# Minibinder variants against a bacterial cyclic nucleotide-binding protein

The target is a bacterial cyclic nucleotide-binding domain-containing protein.

Target sequence: MTDPAAARPRRFRIPRVAGPSVELLQRIPLFAELEPRELERLSGSFKERTFNAGDTVASEGESGAGFFVIESGEAVVAVGGDERGRLGPGDYFGDIALIDMGARTATVNAESDLHCYGLTFWDFRPLVETDARIAWPLLQAMAKRLREAESATTA

Starting binder sequence: MSEEVRQEFKEFLAKVQVFIRAVRRDNDEQMKASFKANALDRIEDLSDFMTPSQKSQLEQLVTHLVDNPEEADETYEKIKATVDQAEAN

In silico complex, binder last:
Amino acid sequence: MTDPAAARPRRFRIPRVAGPSVELLQRIPLFAELEPRELERLSGSFKERTFNAGDTVASEGESGAGFFVIESGEAVVAVGGDERGRLGPGDYFGDIALIDMGARTATVNAESDLHCYGLTFWDFRPLVETDARIAWPLLQAMAKRLREAESATTA
Amino acid sequence: MSEEVRQEFKEFLAKVQVFIRAVRRDNDEQMKASFKANALDRIEDLSDFMTPSQKSQLEQLVTHLVDNPEEADETYEKIKATVDQAEAN
């Protein structure tokens, strides 16, 4: 028995403002050097994602997941089974995997119902490859983060 | 067809090319599953801009690409042809 009322309605493509706000994206270090126009394009590539409390969002050791920005809810980050931190609204996870599709370095579990915006490597990489106005600011942001990481380790 | 939709088709083709380069470097099962899920979702997002036959053909070609990456060049040309047909609607 099929239920026609359960059929998913087809979405008309309105990509540029379907995702997180420009202001939210500007606070994410990886995207901090992008101009508003490029942030609007990037925002359009995000998809809404929801998780129930107790769901695993990402598993340590698995590859190819995605980048997530939390709109509402709480998540717990664990490494080797040990809690290492908590994520709430405005926080994000998985920005390194956008660049290299590398294995997850942590497990992320939804502690509450979680509403977030997801961006996958498969949607991100082609955007970056076709637009130097996106690629160059990403390099600048990564250089800044590298310098900050080097400063933290020299003490 | 709007410029925004044409851009989405171009990005779809670019994504397929990224996958082909990646799977040739490392034929990883989790990566293939991740790509397939993403590509099928994007075909669904674009379904209003394709005939049902074009949509079904793209879905089959994506599945074939993932299952038979050694045939990637031939499969890509069929994917590109189907996208070109959809853009001409």

All structures and outcomes here are computed rather than measured, so real binding may differ.

## Step 1: Position 8

The binder's glutamate 8, in helix 1 and without a steady target contact, changes to glycine. The prediction is essentially unchanged, and the start remains the working design. Gly8 only grazes target Ile14, and contacts that form elsewhere bring no net benefit.

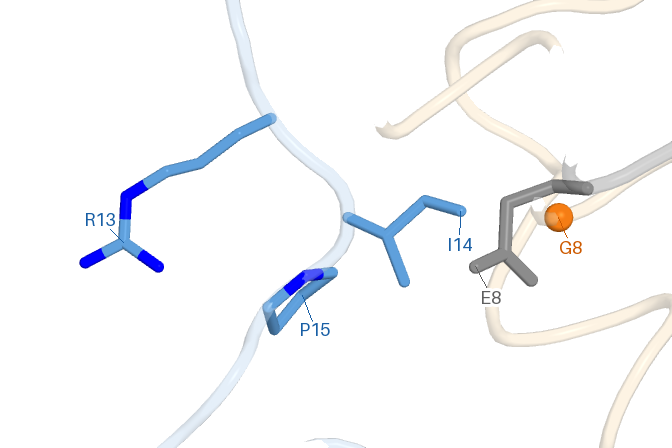
Glutamate 8 to glycine, with the old side chain in gray, the new residue in orange and target Arg13, Ile14 and Pro15 in blue. The close-ups each come from a single predicted structure, whose polar contacts are dashed; the discussion ignores those that don't recur across predictions.

## Step 2: Positions 15 and 47

This step changes lysine 15 to tyrosine and serine 47 to tryptophan. In helix 1, Lys15 rests against target Trp122 and forms a salt bridge with Asp123, while Ser47 in helix 2 has no steady partner. A large predicted loss follows, and both changes are dropped. The binder can no longer be placed reliably, so contacts cannot show which is responsible.

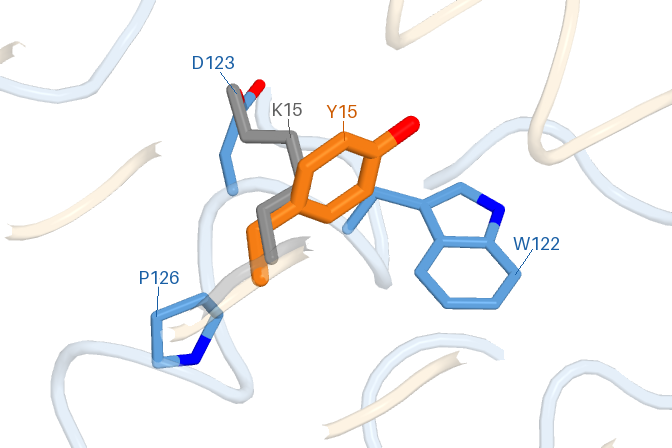
Lysine 15 to tyrosine, with target Trp122, Asp123 and Pro126.

## Step 3: Position 42

Arginine 42 to aspartate reverses a charge in helix 2, where Arg42 pairs with target Asp123 but sits near the positive Lys47. The result is a predicted gain, and Asp42 joins the working design. It forms a salt bridge with target Lys47, though it now neighbours the negative Asp123. Relieving repulsion from Lys47 appears to matter more than pairing with Asp123.

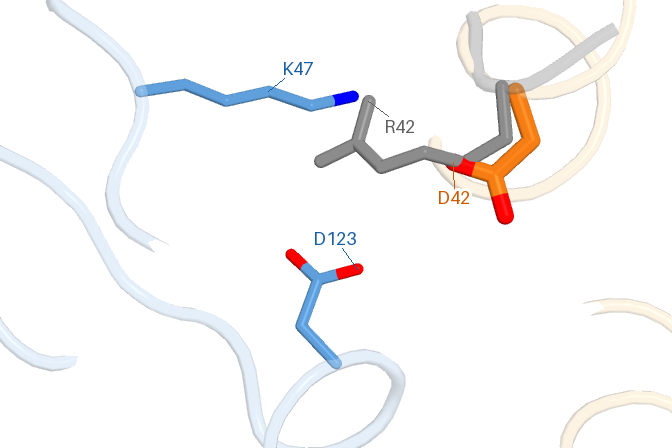
Arginine 42 to aspartate, with target Lys47 and Asp123.

## Step 4: Position 41

Aspartate 41 to tryptophan replaces a helix 2 residue that just brushes target Lys47. This brings a predicted loss, so Asp41 stays. Trp41 lies against target Arg49, and the binder shifts, bringing its Lys15 near target Lys47. That repulsion, or losing an acid beside this basic patch, may be the cost.

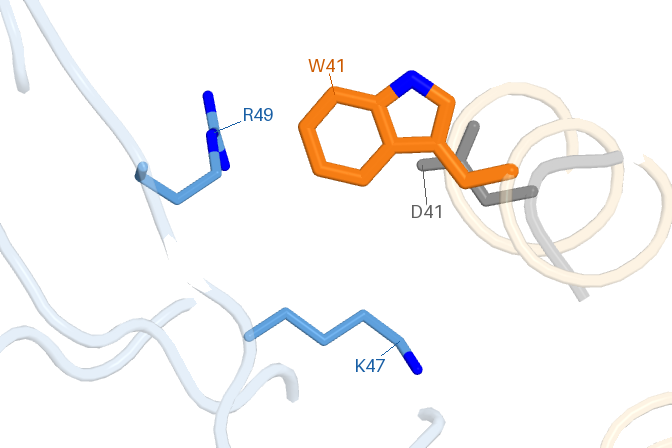
Aspartate 41 to tryptophan, with target Lys47 and Arg49.

## Step 5: Positions 18 and 22

Helix 1 takes two changes, valine 18 to isoleucine and alanine 22 to leucine. Val18 contacts target Phe121, Trp122 and Arg125, whereas Ala22 hardly reaches Trp122. Together they give a predicted gain and are kept. In a shifted pose, Ile18 meets target Arg125, Pro126 and Glu129, while Leu22 covers target Phe121 and Trp122. Fuller burial of this hydrophobic surface probably helps, though neither change is tested alone.

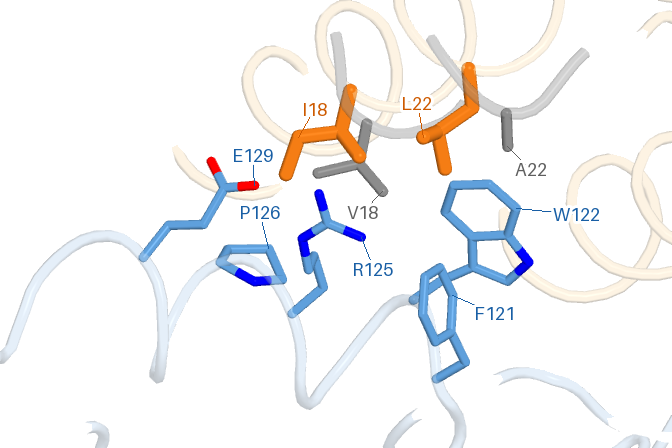
Valine 18 to isoleucine and alanine 22 to leucine, with target Phe121, Trp122, Arg125, Pro126 and Glu129.

## Step 6: Position 19

Phenylalanine 19 to valine alters a helix 1 side chain lying against target Trp122. The outcome is a predicted loss, and Phe19 is retained. Val19 still reaches the tryptophan, but the binder moves and its Leu22 loses that contact. The larger ring likely supports the surrounding packing.

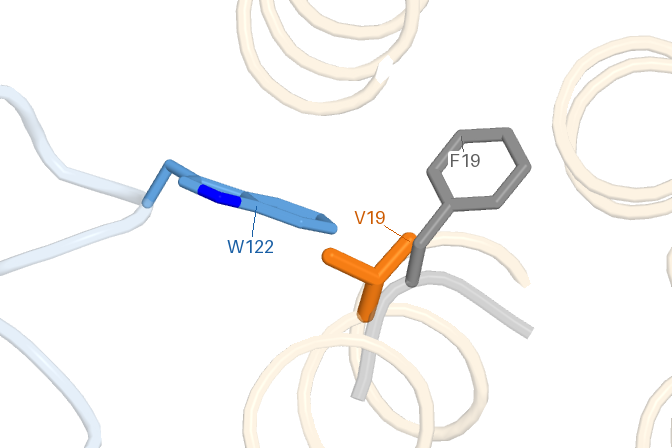
Phenylalanine 19 to valine, with target Trp122.

## Step 7: Positions 19 and 49

Phenylalanine 19 to tyrosine is paired with phenylalanine 49 to tyrosine. The first touches target Trp122, and the second, in a binder loop, touches target Phe12. The prediction holds level, and neither is adopted. The pose shifts, with Tyr19 still on Trp122 and Tyr49 contacting target Arg13 and hydrogen bonding to the Ile14 backbone. Either aromatic ring seems acceptable at position 19.

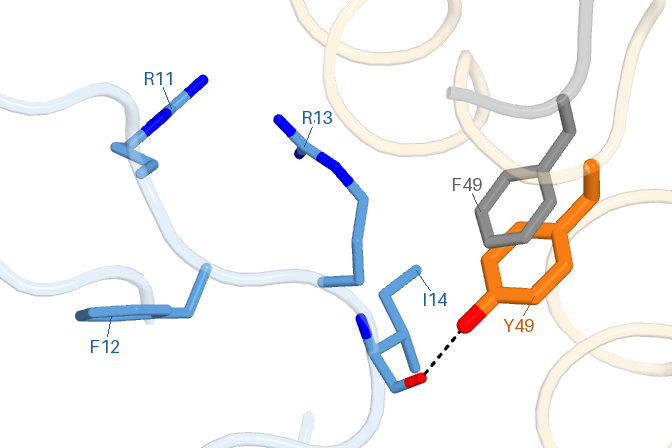
Phenylalanine 49 to tyrosine, with target Arg11, Phe12, Arg13 and Ile14.

## Step 8: Positions 21 and 42

The changes are arginine 21 to asparagine and aspartate 42 to phenylalanine. Arg21, in helix 1, pairs with target Glu129 near Arg125, and Asp42 pairs with target Lys47. There is no clear predicted gain or loss, so the working design stands. Asn21 has no steady partner, while Phe42 meets target Arg11. As the binder shifts, new helix 1 contacts with target Thr130 and Arg11 may offset the lost salt bridges.

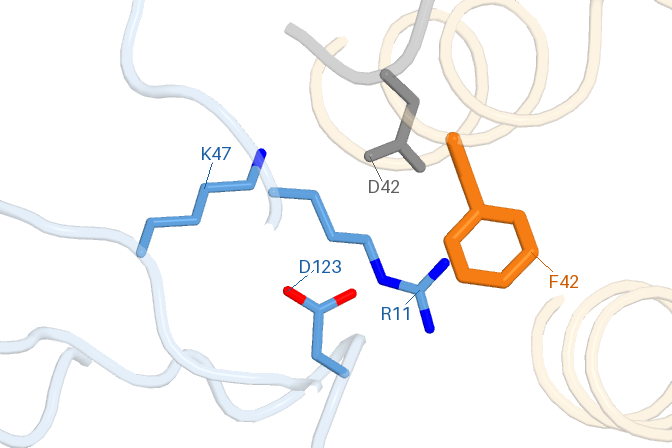
Aspartate 42 to phenylalanine, with target Arg11, Lys47 and Asp123.

## Step 9: Position 14

Alanine 14 to valine enlarges a helix 1 residue lacking a consistent target contact. The predicted effect is neutral, and Ala14 stays. Val14 reaches target Pro126 and Thr130, but the binder's contacts with target Phe12 disappear, perhaps cancelling any benefit.

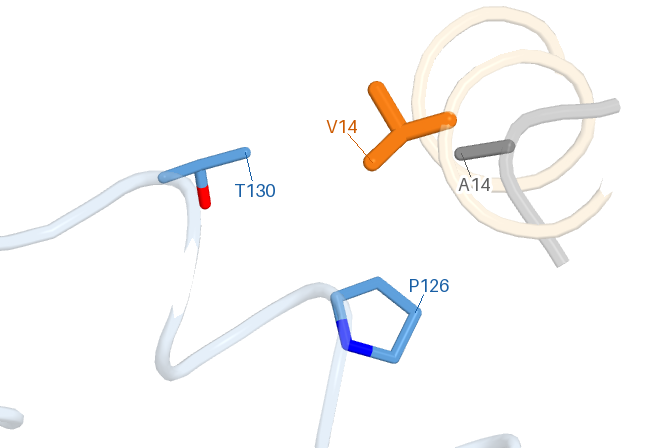
Alanine 14 to valine, with target Pro126 and Thr130.

## Step 10: Position 11

Glutamate 11 to leucine replaces another helix 1 residue without a steady partner. A predicted gain results, and Leu11 enters the working design. It settles against target Pro126 and Leu127 as the pose shifts. A nonpolar side chain plausibly suits this patch better than a charged one, even though contacts with target Phe12 are lost.

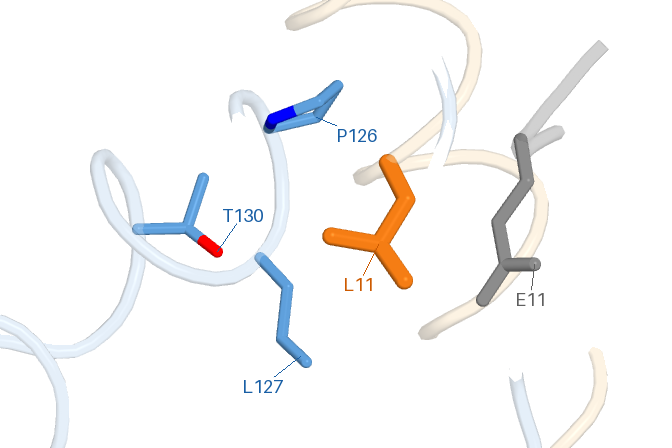
Glutamate 11 to leucine, with target Pro126, Leu127 and Thr130.

## Step 11: Positions 18 and 49

This step combines isoleucine 18 to glutamate with phenylalanine 49 to asparagine. Ile18 sits against target Arg125, Pro126 and Glu129, while Phe49 now only skims target Ile14. The predicted loss is large, and both are discarded. Glu18 pairs with target Arg125 but lies against Phe121 and Trp122, near the negative Glu129. Asn49 grazes target Arg11. Burying a charge among aromatic rings is a likely penalty, although the loop change may contribute.

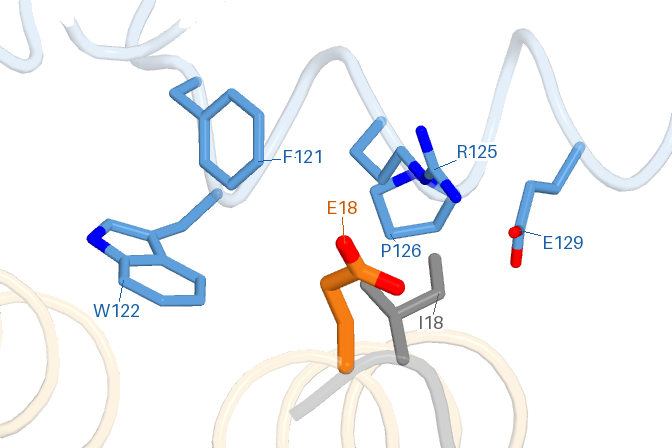
Isoleucine 18 to glutamate, with target Phe121, Trp122, Arg125 and Glu129.

## Step 12: Position 4

Glutamate 4 to lysine flips a charge early in helix 1, where the working design has no stable target contact. The prediction scarcely moves, and Glu4 remains. Lys4 finds no partner either, which probably explains the indifference.

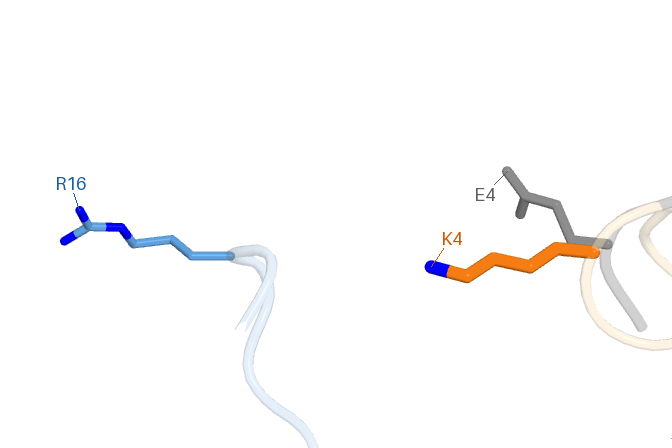
Glutamate 4 to lysine, with target Arg16.

## Step 13: Position 8

Glutamate 8 to methionine replaces a binder residue currently touching target Ile14. The change is predicted to be neutral and is not kept. Met8 makes no lasting contact. Taken with the glycine variant, this suggests that position 8 contributes little.

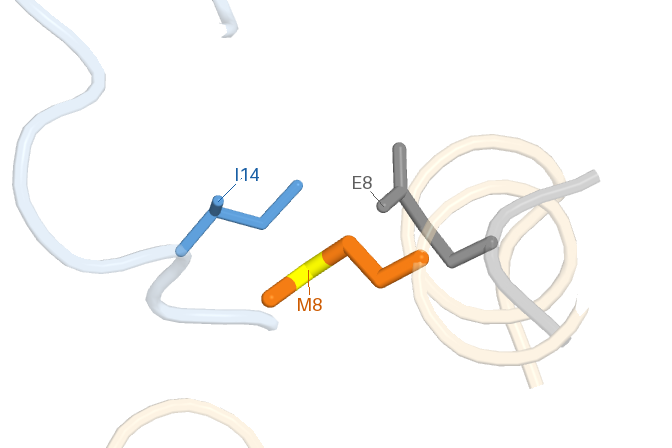
Glutamate 8 to methionine, with target Ile14.

## Step 14: Position 31

In helix 2, methionine 31 to phenylalanine alters a contact with target Met101 and Trp122. No appreciable difference is predicted, so Met31 stays. Phe31 keeps the same partners, while binder Leu22 loses its contact with the tryptophan. The site seems to accept either hydrophobic residue.

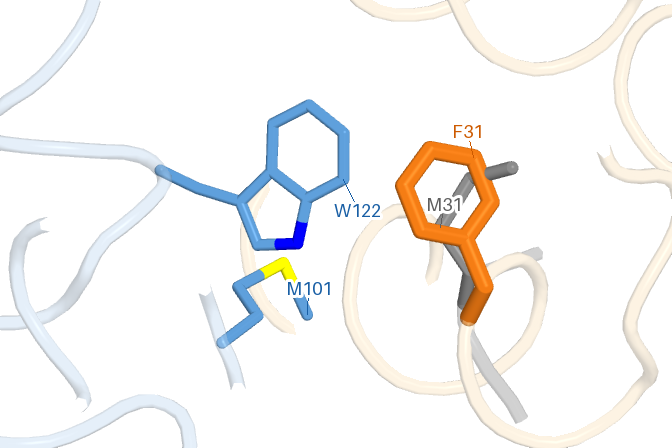
Methionine 31 to phenylalanine, with target Met101 and Trp122.

## Step 15: Positions 14 and 18

Alanine 14 to serine accompanies isoleucine 18 to leucine. Ala14 now touches target Pro126, and Ile18 contacts target Arg125, Pro126 and Glu129. The pair produces a predicted loss and is set aside. Ser14 has no steady contact, and Leu18 trades target Glu129 for Phe121 and Trp122. Either serine's polarity or leucine's different branching could disturb the fit.

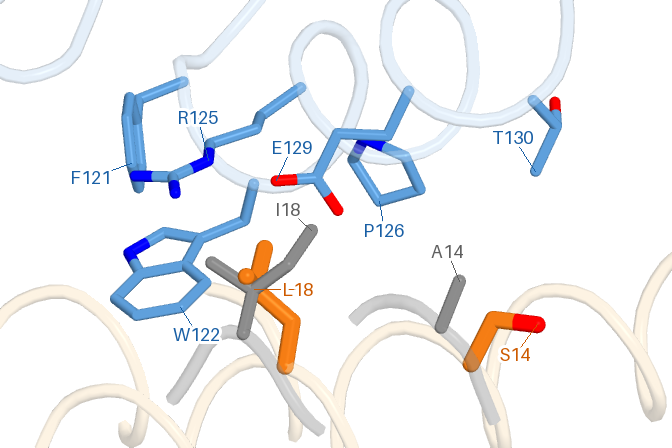
Alanine 14 to serine and isoleucine 18 to leucine, with target Phe121, Trp122, Arg125, Pro126, Glu129 and Thr130.

## Step 16: Positions 14 and 15

Alanine 14 to valine is combined with lysine 15 to glutamine. Both old residues touch target Pro126, and Lys15 also contacts target Trp122 and pairs with Asp123. This yields a predicted gain, and both enter the working design. Val14 spans target Pro126 and Thr130, Gln15 stays on target Trp122, and binder Asp41 gains a salt bridge with target Lys47. Added packing and less positive charge may both help. Val14 was neutral in step 9, but that design lacked Leu11, so the credit cannot be assigned.

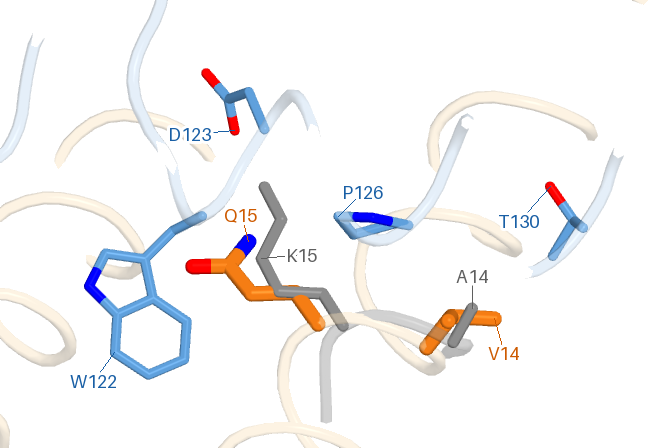
Alanine 14 to valine and lysine 15 to glutamine, with target Trp122, Asp123, Pro126 and Thr130.

## Step 17: Positions 11 and 18

The changes are leucine 11 to valine and isoleucine 18 to leucine. Leu11 covers target Pro126 and Leu127, and Ile18 meets target Arg125, Pro126 and Glu129. A predicted loss leaves the working design as it is. Val11 no longer reaches target Leu127, and Leu18 again leans toward target Phe121 and Trp122. Shorter reach, altered shape or both may be responsible.

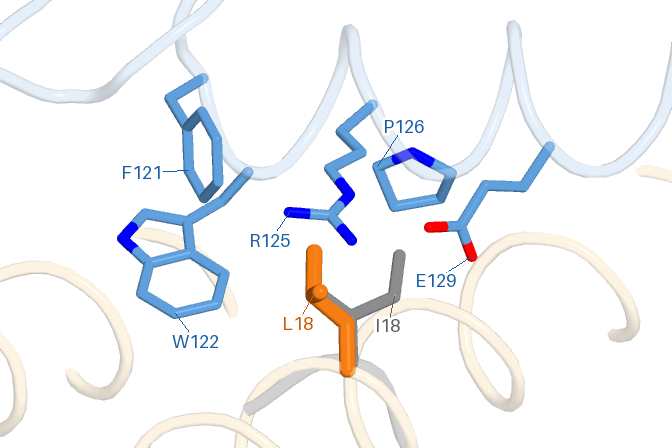
Isoleucine 18 to leucine, with target Phe121, Trp122, Arg125, Pro126 and Glu129.

## The resulting design

The best design carries Leu11, Val14, Gln15, Ile18, Leu22 and Asp42, and shows a large predicted gain over the start.

Final binder sequence: MSEEVRQEFKLFLVQVQIFIRLVRRDNDEQMKASFKANALDDIEDLSDFMTPSQKSQLEQLVTHLVDNPEEADETYEKIKATVDQAEAN

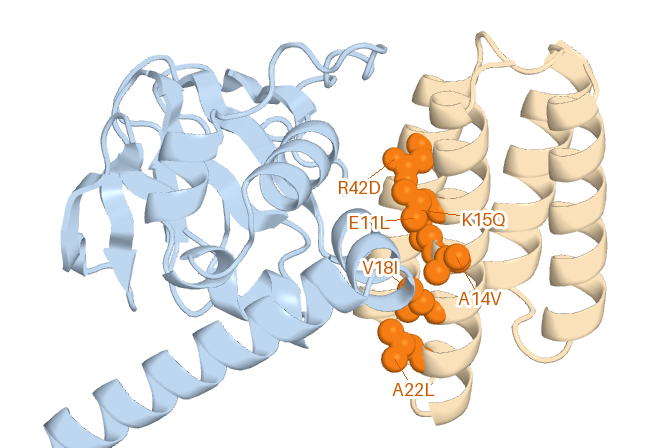
The final complex, with the target in pale blue, the binder in pale orange and side chains that differ from the start as orange spheres.

## What this target wants from a binder

The predictions favor hydrophobic coverage of the target's helical surface from Phe121 to Thr130. Binder Phe19, Leu22, Met31 and Phe35 surround target Trp122, with an aromatic ring preferred at 19 and phenylalanine tolerated at 31. Binder Ser34 and Asn38 add hydrogen bonds, although neither is varied here. Around target Pro126, the favored binder combination is Leu11, Val14 and Ile18, with a neutral glutamine at 15. Facing target Lys47, the best design places acids at 41, 42 and 45. Positions 4 and 8 appear permissive.

The predictions disfavor valine at 19, tryptophan at 41 and arginine at 42. Tyrosine at 15 and glutamate or leucine at 18 also look best avoided, though each is seen only alongside another change.